# Mutating a helical minibinder against FliJ

The target was FliJ, a bacterial protein involved in exporting flagellar components. The binding site lay on its helical surface and an adjoining loop near the N-terminus. The binder was a 66-residue miniprotein that faced this site with two helices.

Target sequence: MKRFRFSLQQVLNLKTSQKYQIENEMAALQRQKLNIESNLNDLTNQWQAEQRALAMGAGRKIDADYRIRMGYLDFIDQQIVVENKTLLNVVKQISTTRERLAIVIQEEKVIKKLRDRRYEEHVAAAQKEEQNITDDMVNQRVVQDILRSTLQDK

Starting binder: MSSIRYMLEAFKEFVREVGEDLLELKEDLDDDDDDDYEFVVRSIAKDAVKIIVKKFFMFLRAAARQ

Backbone model:
Amino acid sequence: MKRFRFSLQQVLNLKTSQKYQIENEMAALQRQKLNIESNLNDLTNQWQAEQRALAMGAGRKIDADYRIRMGYLDFIDQQIVVENKTLLNVVKQISTTRERLAIVIQEEKVIKKLRDRRYEEHVAAAQKEEQNITDDMVNQRVVQDILRSTLQDK
Amino acid sequence: MSSIRYMLEAFKEFVREVGEDLLELKEDLDDDDDDDYEFVVRSIAKDAVKIIVKKFFMFLRAAARQ
Repeated sequence: MKRFRFSLQQVLNLKTSQKYQIENEMAALQRQKLNIESNLNDLTNQWQAEQRALAMGAGRKIDADYRIRMGYLDFIDQQIVVENKTLLNVVKQISTTRERLAIVIQEEKVIKKLRDRRYEEHVAAAQKEEQNITDDMVNQRVVQDILRSTLQDK
Repeated sequence: MSSIRYMLEAFKEFVREVGEDLLELKEDLDDDDDDDYEFVVRSIAKDAVKIIVKKFFMFLRAAARQ
């Protein structure tokens, strides 16, 4: 039986490699998203702690300590804005990368389907050739048996 | 020279096989897929062409060493 060959195998290998590369890019983006979300959680917790400290001082005179605390709250707010902007950018990159991945998965799928059909054709052709060889051996045996029988009758 | 002719015939056969498989792939996508088949087929064909060009230059380099 001849070995199976597929003319688009190198293209399929390329698409499979591209798929894995894009999956790795997606994993890296998801890790970055989780880190940003963790940073935002930490900043929110810090903001709440400073707000609670400010509320416990309700009725106190506005002094240097109060002004320093308000400045720190403003700093935390600014950091939250920066982290949210970064998060939006990462979410956009995840969306774009997901689209690229969907295309590559489809390309891989249709090439694999054609390869599977070519393989089934290859197996069927091998089976037909094996049957033809068997049929030729049987026919040769029948001819030899007829010749032997004919020579023995006379 | 016979080695170069063998390599050329092998390259020609590869190109023929790729062409036949690309045509059948296009027919498969036209028949049953609800996808954007034009983009998928075109992308696969572009990569197939790149591989054909790569193999042609590999043939030229092998022939130049003969």

On the target, the site comprised loop residues R5 to L8, helical residues Q10 to K15, and a helical face running from I103 to E121. Each round applied script-chosen mutations to the running best binder, initially the starting design. All structures and binding outcomes here were computed, and none was measured.

## 1. F14M, E20W and L25F

All three mutations fell in the binder's first helix. F14 had rested against target S7, E20 had grazed R118, and L25 had lain against V110 and L114. The modelled interface deteriorated, and the starting design was retained.

M14 lost the target S7 contact, W20 remained peripheral, and F25 additionally reached target L8 and I111. The wider hydrophobic contact may have come with crowding, although the loss at position 14 could also have been responsible.

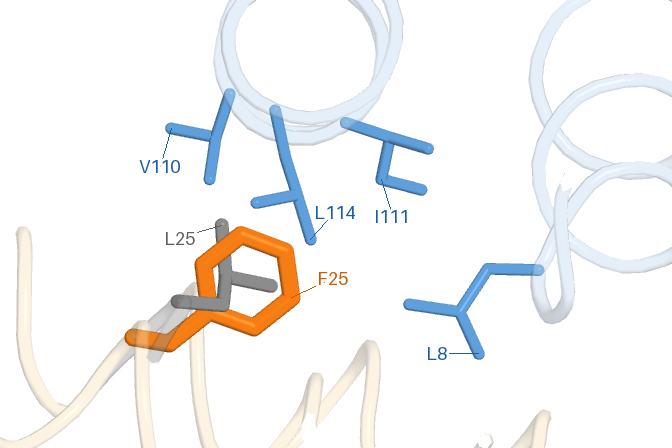
L25F is shown with target L8, V110, I111 and L114, with the old side chain gray, the new one orange and target residues blue. Here and below, any dashes link polar atoms that lie close in one sampled model; some don't hold up in repeat predictions, and the text doesn't count them.

## 2. L22K and A48V

Binder L22, in the first helix, had contacted target L8, while A48, in the second, had brushed L8 and V11. By the model, the variant was far less likely to bind, and it was dropped.

No reliable bound arrangement emerged. A charge beside the target's leucine, or extra bulk in the space an alanine had occupied, could each have disturbed hydrophobic packing.

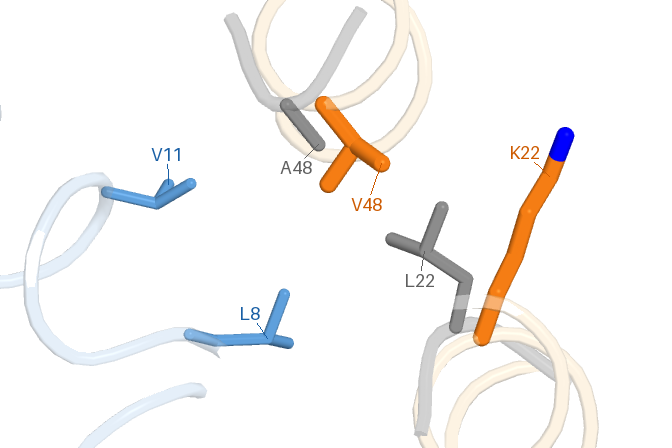
A48V and L22K are shown with target L8 and V11.

## 3. L29F, S43K and D47Y

Binder L29 had made no consistent target contact. In the second helix, S43 had hydrogen-bonded to target K15 and E107, and D47 had formed a salt bridge with K15 beside V11 and L14. The modelled interaction got weaker, so the starting design stayed.

F29 remained off the interface, K43 paired with target E107 and touched I103, and Y47 lay against V11, L14 and K15. Target K15 was left without its acidic partner, a loss the new salt bridge may not have repaid.

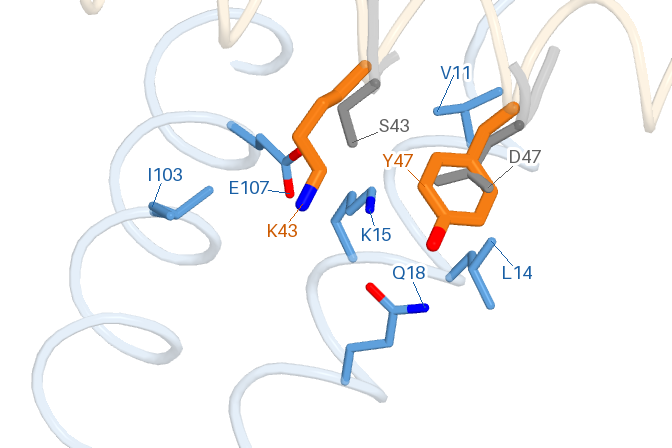
D47Y and S43K are shown with target V11, L14, K15, I103 and E107.

## 4. E17D, I51A and K55N

Binder E17 had formed a salt bridge with R5 in the target's loop. In the second helix, I51 had covered target Q10 and V11, and K55 had skimmed Q10. The modelled interface was essentially unchanged, and the variant was not adopted.

The shorter D17 lost target R5, and A51 kept only a faint contact with Q10, but N55 hydrogen-bonded to Q10. Either the lost contacts mattered little or the new bond offset them.

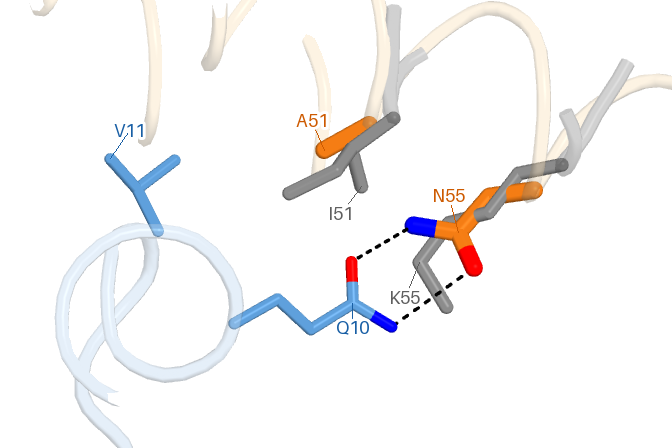
I51A and K55N are shown with target Q10 and V11.

## 5. D21A and E24W

Both mutations replaced acids in the binder's first helix. D21 had hydrogen-bonded to target S7, paired with R118 and touched L8 and L114. E24 had lain across L114 and bridged to R117 and R118, close to the like-charged E121. The modelled interaction became much weaker, and the pair was discarded.

The model could not place this binder with confidence. Removing both acids probably left the target's arginines poorly compensated, and tryptophan may also have been too bulky.

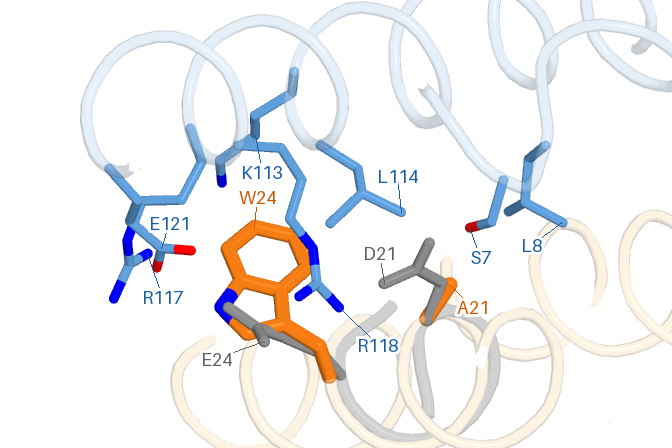
D21A and E24W are shown with target S7, L8, L114, R117, R118 and E121.

## 6. Y37L and S43N

In the binder's second helix, Y37 had lacked a stable target contact, and S43 had hydrogen-bonded to target K15 and E107. The modelled interface improved, making this variant the running best.

L37 reached target Q106, while N43 kept the bond to E107 but not to K15. A neutral amide can donate a hydrogen bond to glutamate without repelling a nearby lysine. That chemistry or the new leucine contact may have helped; the two were not separated.

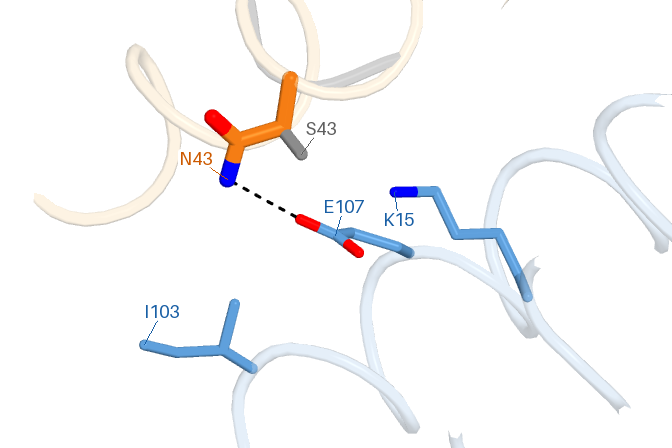
S43N is shown with target K15, I103 and E107.

## 7. L25W and N43K

Binder L25 had sat against target V110, I111 and L114, and N43 had hydrogen-bonded to E107. The resulting design was much less likely to bind, by the model, and the round 6 design stood.

Its position on the target was uncertain. Tryptophan may have overfilled the hydrophobic patch, and lysine may have been unfavorable near target K15. Both ideas fitted rounds 1 and 3, though neither was tested alone.

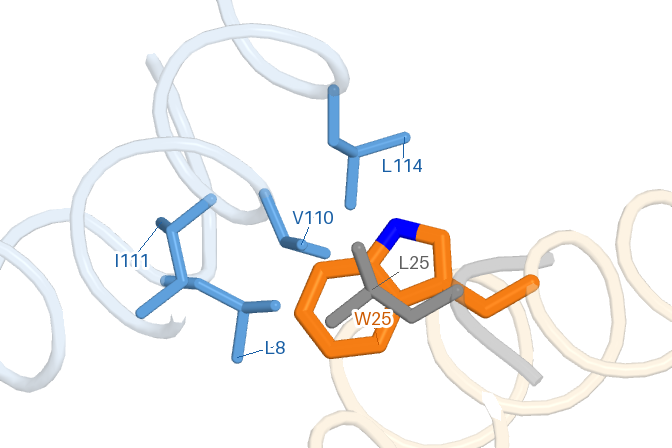
L25W is shown with target L8, V110, I111 and L114.

## 8. E24Q and L25Q

Binder E24 had formed salt bridges with target R117 and R118, while its neighbor L25 had covered V110, I111 and L114. The modelled interface deteriorated sharply, and neither mutation was kept.

Q24 still touched both target arginines but without charge pairing. Q25 lost target I111 and set a polar amide against V110 and L114. The glutamines roughly preserved size, so the mismatch was probably chemical.

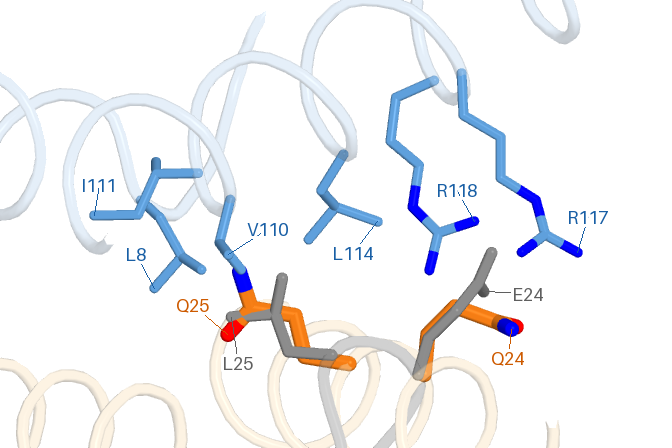
E24Q and L25Q are shown with target V110, I111, L114, R117 and R118.

## 9. V18A, D21N and K55Y

Binder V18 had contacted target S7 and L8, D21 had bonded to S7 and R118, and K55 had lightly touched Q10. A large weakening of the modelled interaction followed, leaving the running best in place.

A18 made a backbone hydrogen bond to target S7 but lost L8. N21 hydrogen-bonded to target S7 and R118, and Y55 to Q10. The added hydrogen bonds apparently could not replace the salt bridge, the hydrophobic contact, or both.

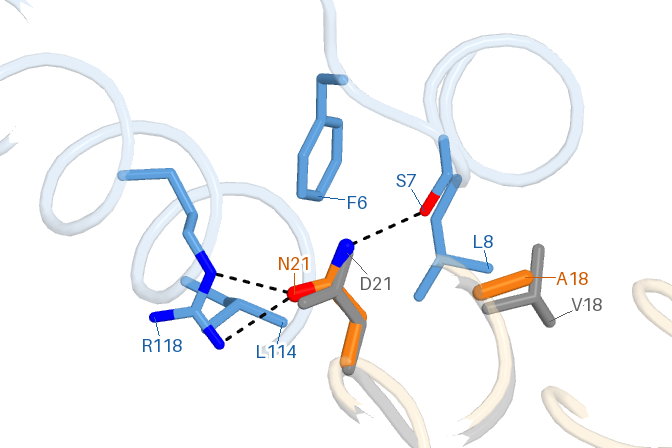
D21N and V18A are shown with target S7, L8, L114 and R118.

## 10. E17W, D28E and I44P

Binder E17 and D28 had paired with target R5 and R117, respectively. I44, within the second helix, had lain against target E107 and I111. By the model, binding became far less likely, and the variant was set aside.

No dependable complex was predicted. Proline was a natural suspect because it lacks the backbone NH needed within a helix, but the other mutations could have contributed.

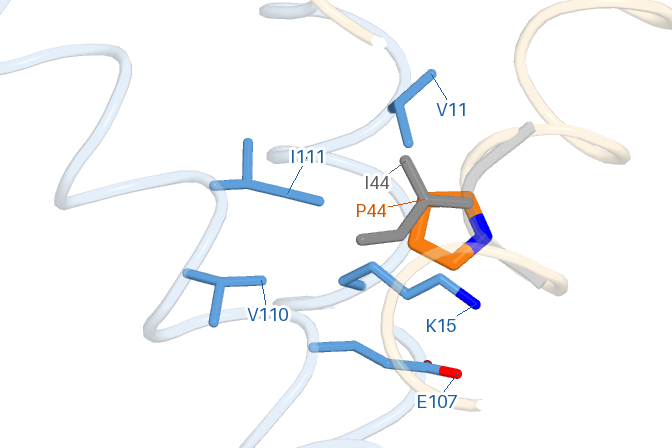
I44P is shown with target E107, V110 and I111.

## 11. Y6R, V40A and I52V

Binder Y6 and I52 had made no persistent target contacts, whereas V40, in the second helix, had touched target Q106 and E107. The modelled interaction got stronger, and all three mutations entered the running best.

A40 kept the same partners, binder I44 gained target V110, and the binder's R6 and V52 stayed off the interface. Alanine may have let the helix settle closer. However, the I44 contact had also appeared in rejected variants, so it could not explain the gain alone.

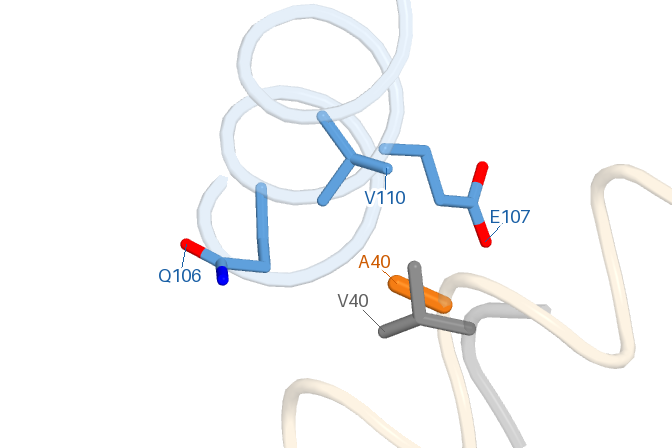
V40A is shown with target Q106, E107 and V110.

## 12. D21E and D28E

Each mutation lengthened a binder acid by one methylene group. D21 had hydrogen-bonded to target S7 and paired with R118, and D28 had paired with R117. The modelled interface deteriorated greatly, so the round 11 design remained.

Both salt bridges survived, but E21 lost the bond to target S7. Binder F14 also lost S7, and E24 no longer lay against target R117. Charge alone was insufficient, and the longer side chains may have displaced the first helix.

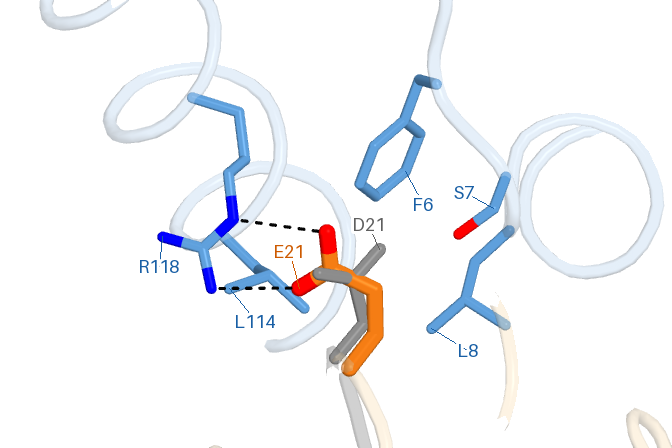
D21E is shown with target S7, L8, L114 and R118.

## 13. D35K, D36S and K55N

In the binder's second helix, D35 had no regular target partner, D36 had grazed target Q106, and K55 had grazed Q10. By the model, the variant was about as likely to bind as the running best, which was retained.

K35 and S36 remained peripheral. N55 again hydrogen-bonded to target Q10, and as in round 4 there was no net gain, suggesting that this bond was worth little.

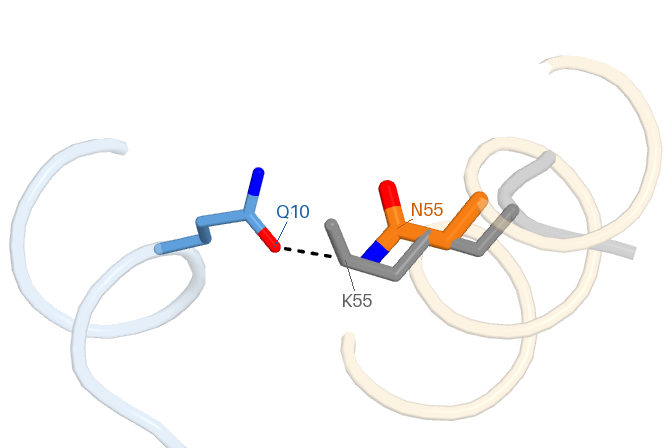
K55N is shown with target Q10.

## 14. E20R, D21A and I51V

Binder E20 had brushed target R118, D21 had bonded to S7 and R118, and I51 had covered Q10 and V11. The modelled interaction weakened, and the mutations were not carried forward.

R20 and V51 kept their predecessors' contacts, but A21 retained only target L8. Binder F14 and E17 also lost their contacts with the target's loop, suggesting that D21 helped hold this region together. The decline was milder than in round 5, where E24 had also been replaced.

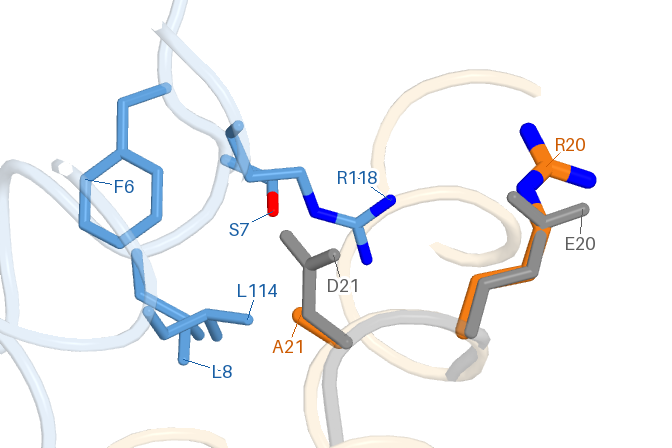
D21A and E20R are shown with target S7, L8, L114 and R118.

## 15. S2T and F39N

Binder S2, near the N-terminus, had been off the interface, while F39, in the second helix, had rested on target I103. The modelled interface showed no appreciable change, and the running best stayed.

Neither T2 nor N39 engaged the target consistently. The aromatic contact with target I103, at the edge of the site, therefore seemed dispensable.

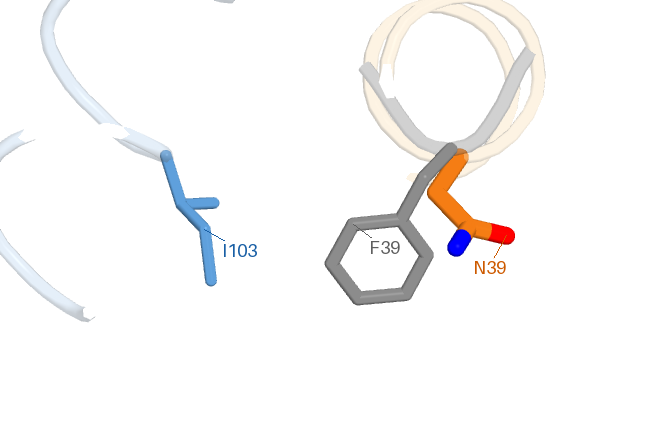
F39N is shown with target I103.

## 16. V18K, F39L and D47G

Binder V18 had contacted target L8, and F39 had contacted I103. D47 had paired with target K15 while touching L14. The model rated this variant much less likely to bind, and it was rejected.

K18 hydrogen-bonded to the backbone of target S7 but brought a charge beside L8. L39 lost target I103, and G47 only grazed V11. Given round 15, positions 18 and 47 were the likelier causes; glycine both removed a salt bridge and tends to destabilize helices.

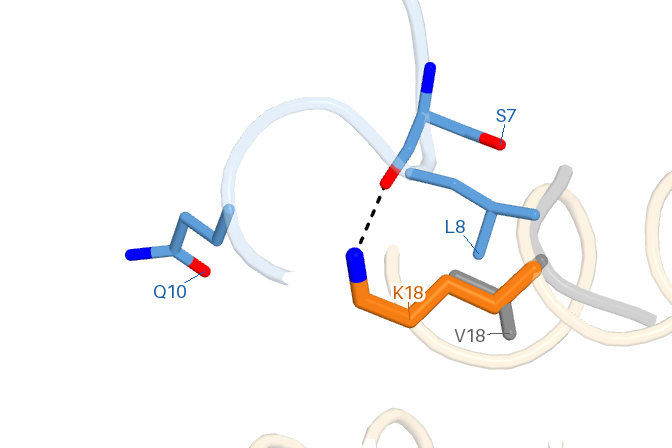
V18K is shown with target S7, L8 and Q10.

## 17. D28S and D47N

Binder D28 and D47, on different helices, had formed salt bridges with target R117 and K15, respectively. The modelled interaction got far weaker, and both aspartates were kept.

S28 no longer engaged the target, and N47 touched target V11 and L14 without pairing with K15. Since asparagine closely matches aspartate in size, lost charge pairing at one or both positions was the probable cause.

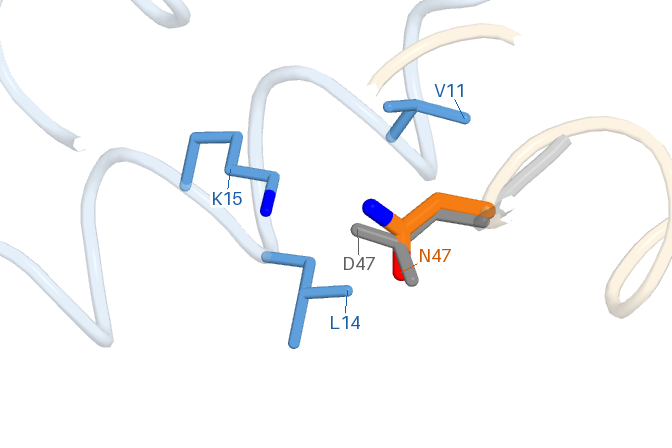
D47N is shown with target V11, L14 and K15.

## 18. A40V and A48V

Both mutations enlarged alanines in the binder's second helix. A40 had touched target Q106 and E107, and A48 had lightly contacted L8 and V11. The modelled interface deteriorated markedly, and the running best was unchanged.

V40 kept the same partners and V48 pressed against target V11. Binder L29 gained target V110, while I44 lost it and F14 lost S7, suggesting a shifted fit. Earlier designs had accommodated V40, whereas A48V had also featured in round 2, making crowding at position 48 the stronger suspect.

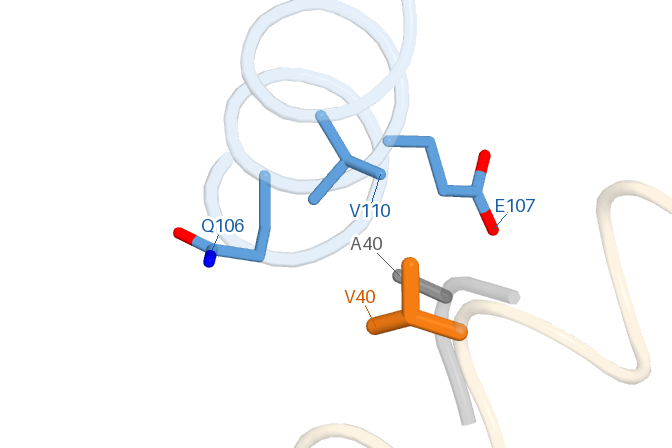
A40V is shown with target Q106, E107 and V110.

## 19. E17D and V41A

Binder E17 had paired with target R5, and V41, in the second helix, had only skimmed V110. By the model, the variant was far less likely to bind, and it was not adopted.

D17 lost the salt bridge and A41 left the interface. Binder A40 and N43 also lost close contact with target E107. E17D had been tolerated alongside other mutations in round 4, so V41 may have supported the binder's own packing, but the contacts did not settle the cause.

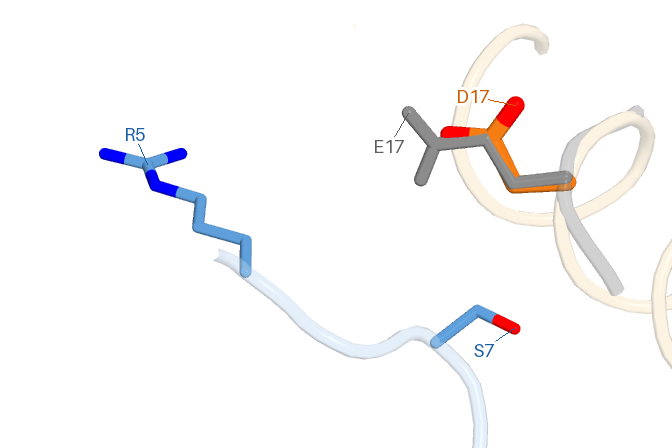
E17D is shown with target R5 and S7.

## The resulting design

The best design overall came from round 11 and carried Y6R, Y37L, V40A, S43N and I52V. Its interface was predicted with confidence, and by the model it was more likely to bind than the starting design.

Final binder: MSSIRRMLEAFKEFVREVGEDLLELKEDLDDDDDDDLEFAVRNIAKDAVKIVVKKFFMFLRAAARQ

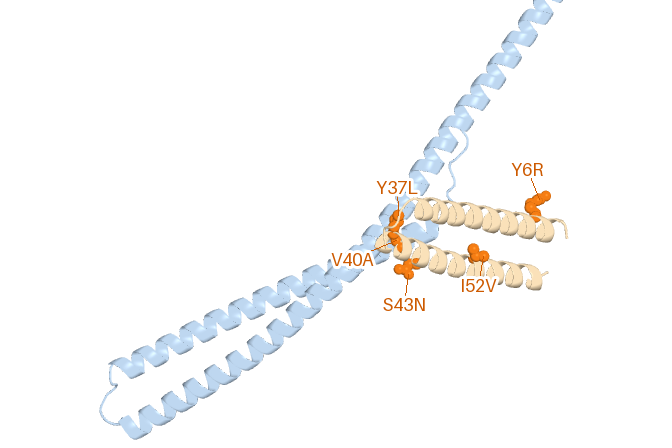
The whole final complex is shown with the target pale blue, the binder pale orange and the side chains that differ from the start as orange spheres.

## What the predictions favor against FliJ

Because mutations came in groups, these preferences were inferred. The predictions favored binder acids facing the target's basic residues: D21 for R118 and the S7 hydrogen bond, E24 for R117 and R118, D28 for R117, and D47 for K15. Every variant that neutralized or lengthened one of these fared worse. Support for binder E17 pairing with target R5 was mixed.

Between these charges, the model favored aliphatic side chains of moderate size: binder V18 against target L8, L25 against V110 and L114, and I44 against V110 and I111. It also favored retaining binder L22 and V41, with alanine at 40 and 48 and a neutral hydrogen-bond donor at 43 facing target E107. Binder positions 39, 51 and 55 appeared more permissive.

The changes to avoid, by these predictions, were aromatic or polar residues at binder position 25, lysine at 18, 22 or 43, added bulk at 48, and proline or glycine within the second helix.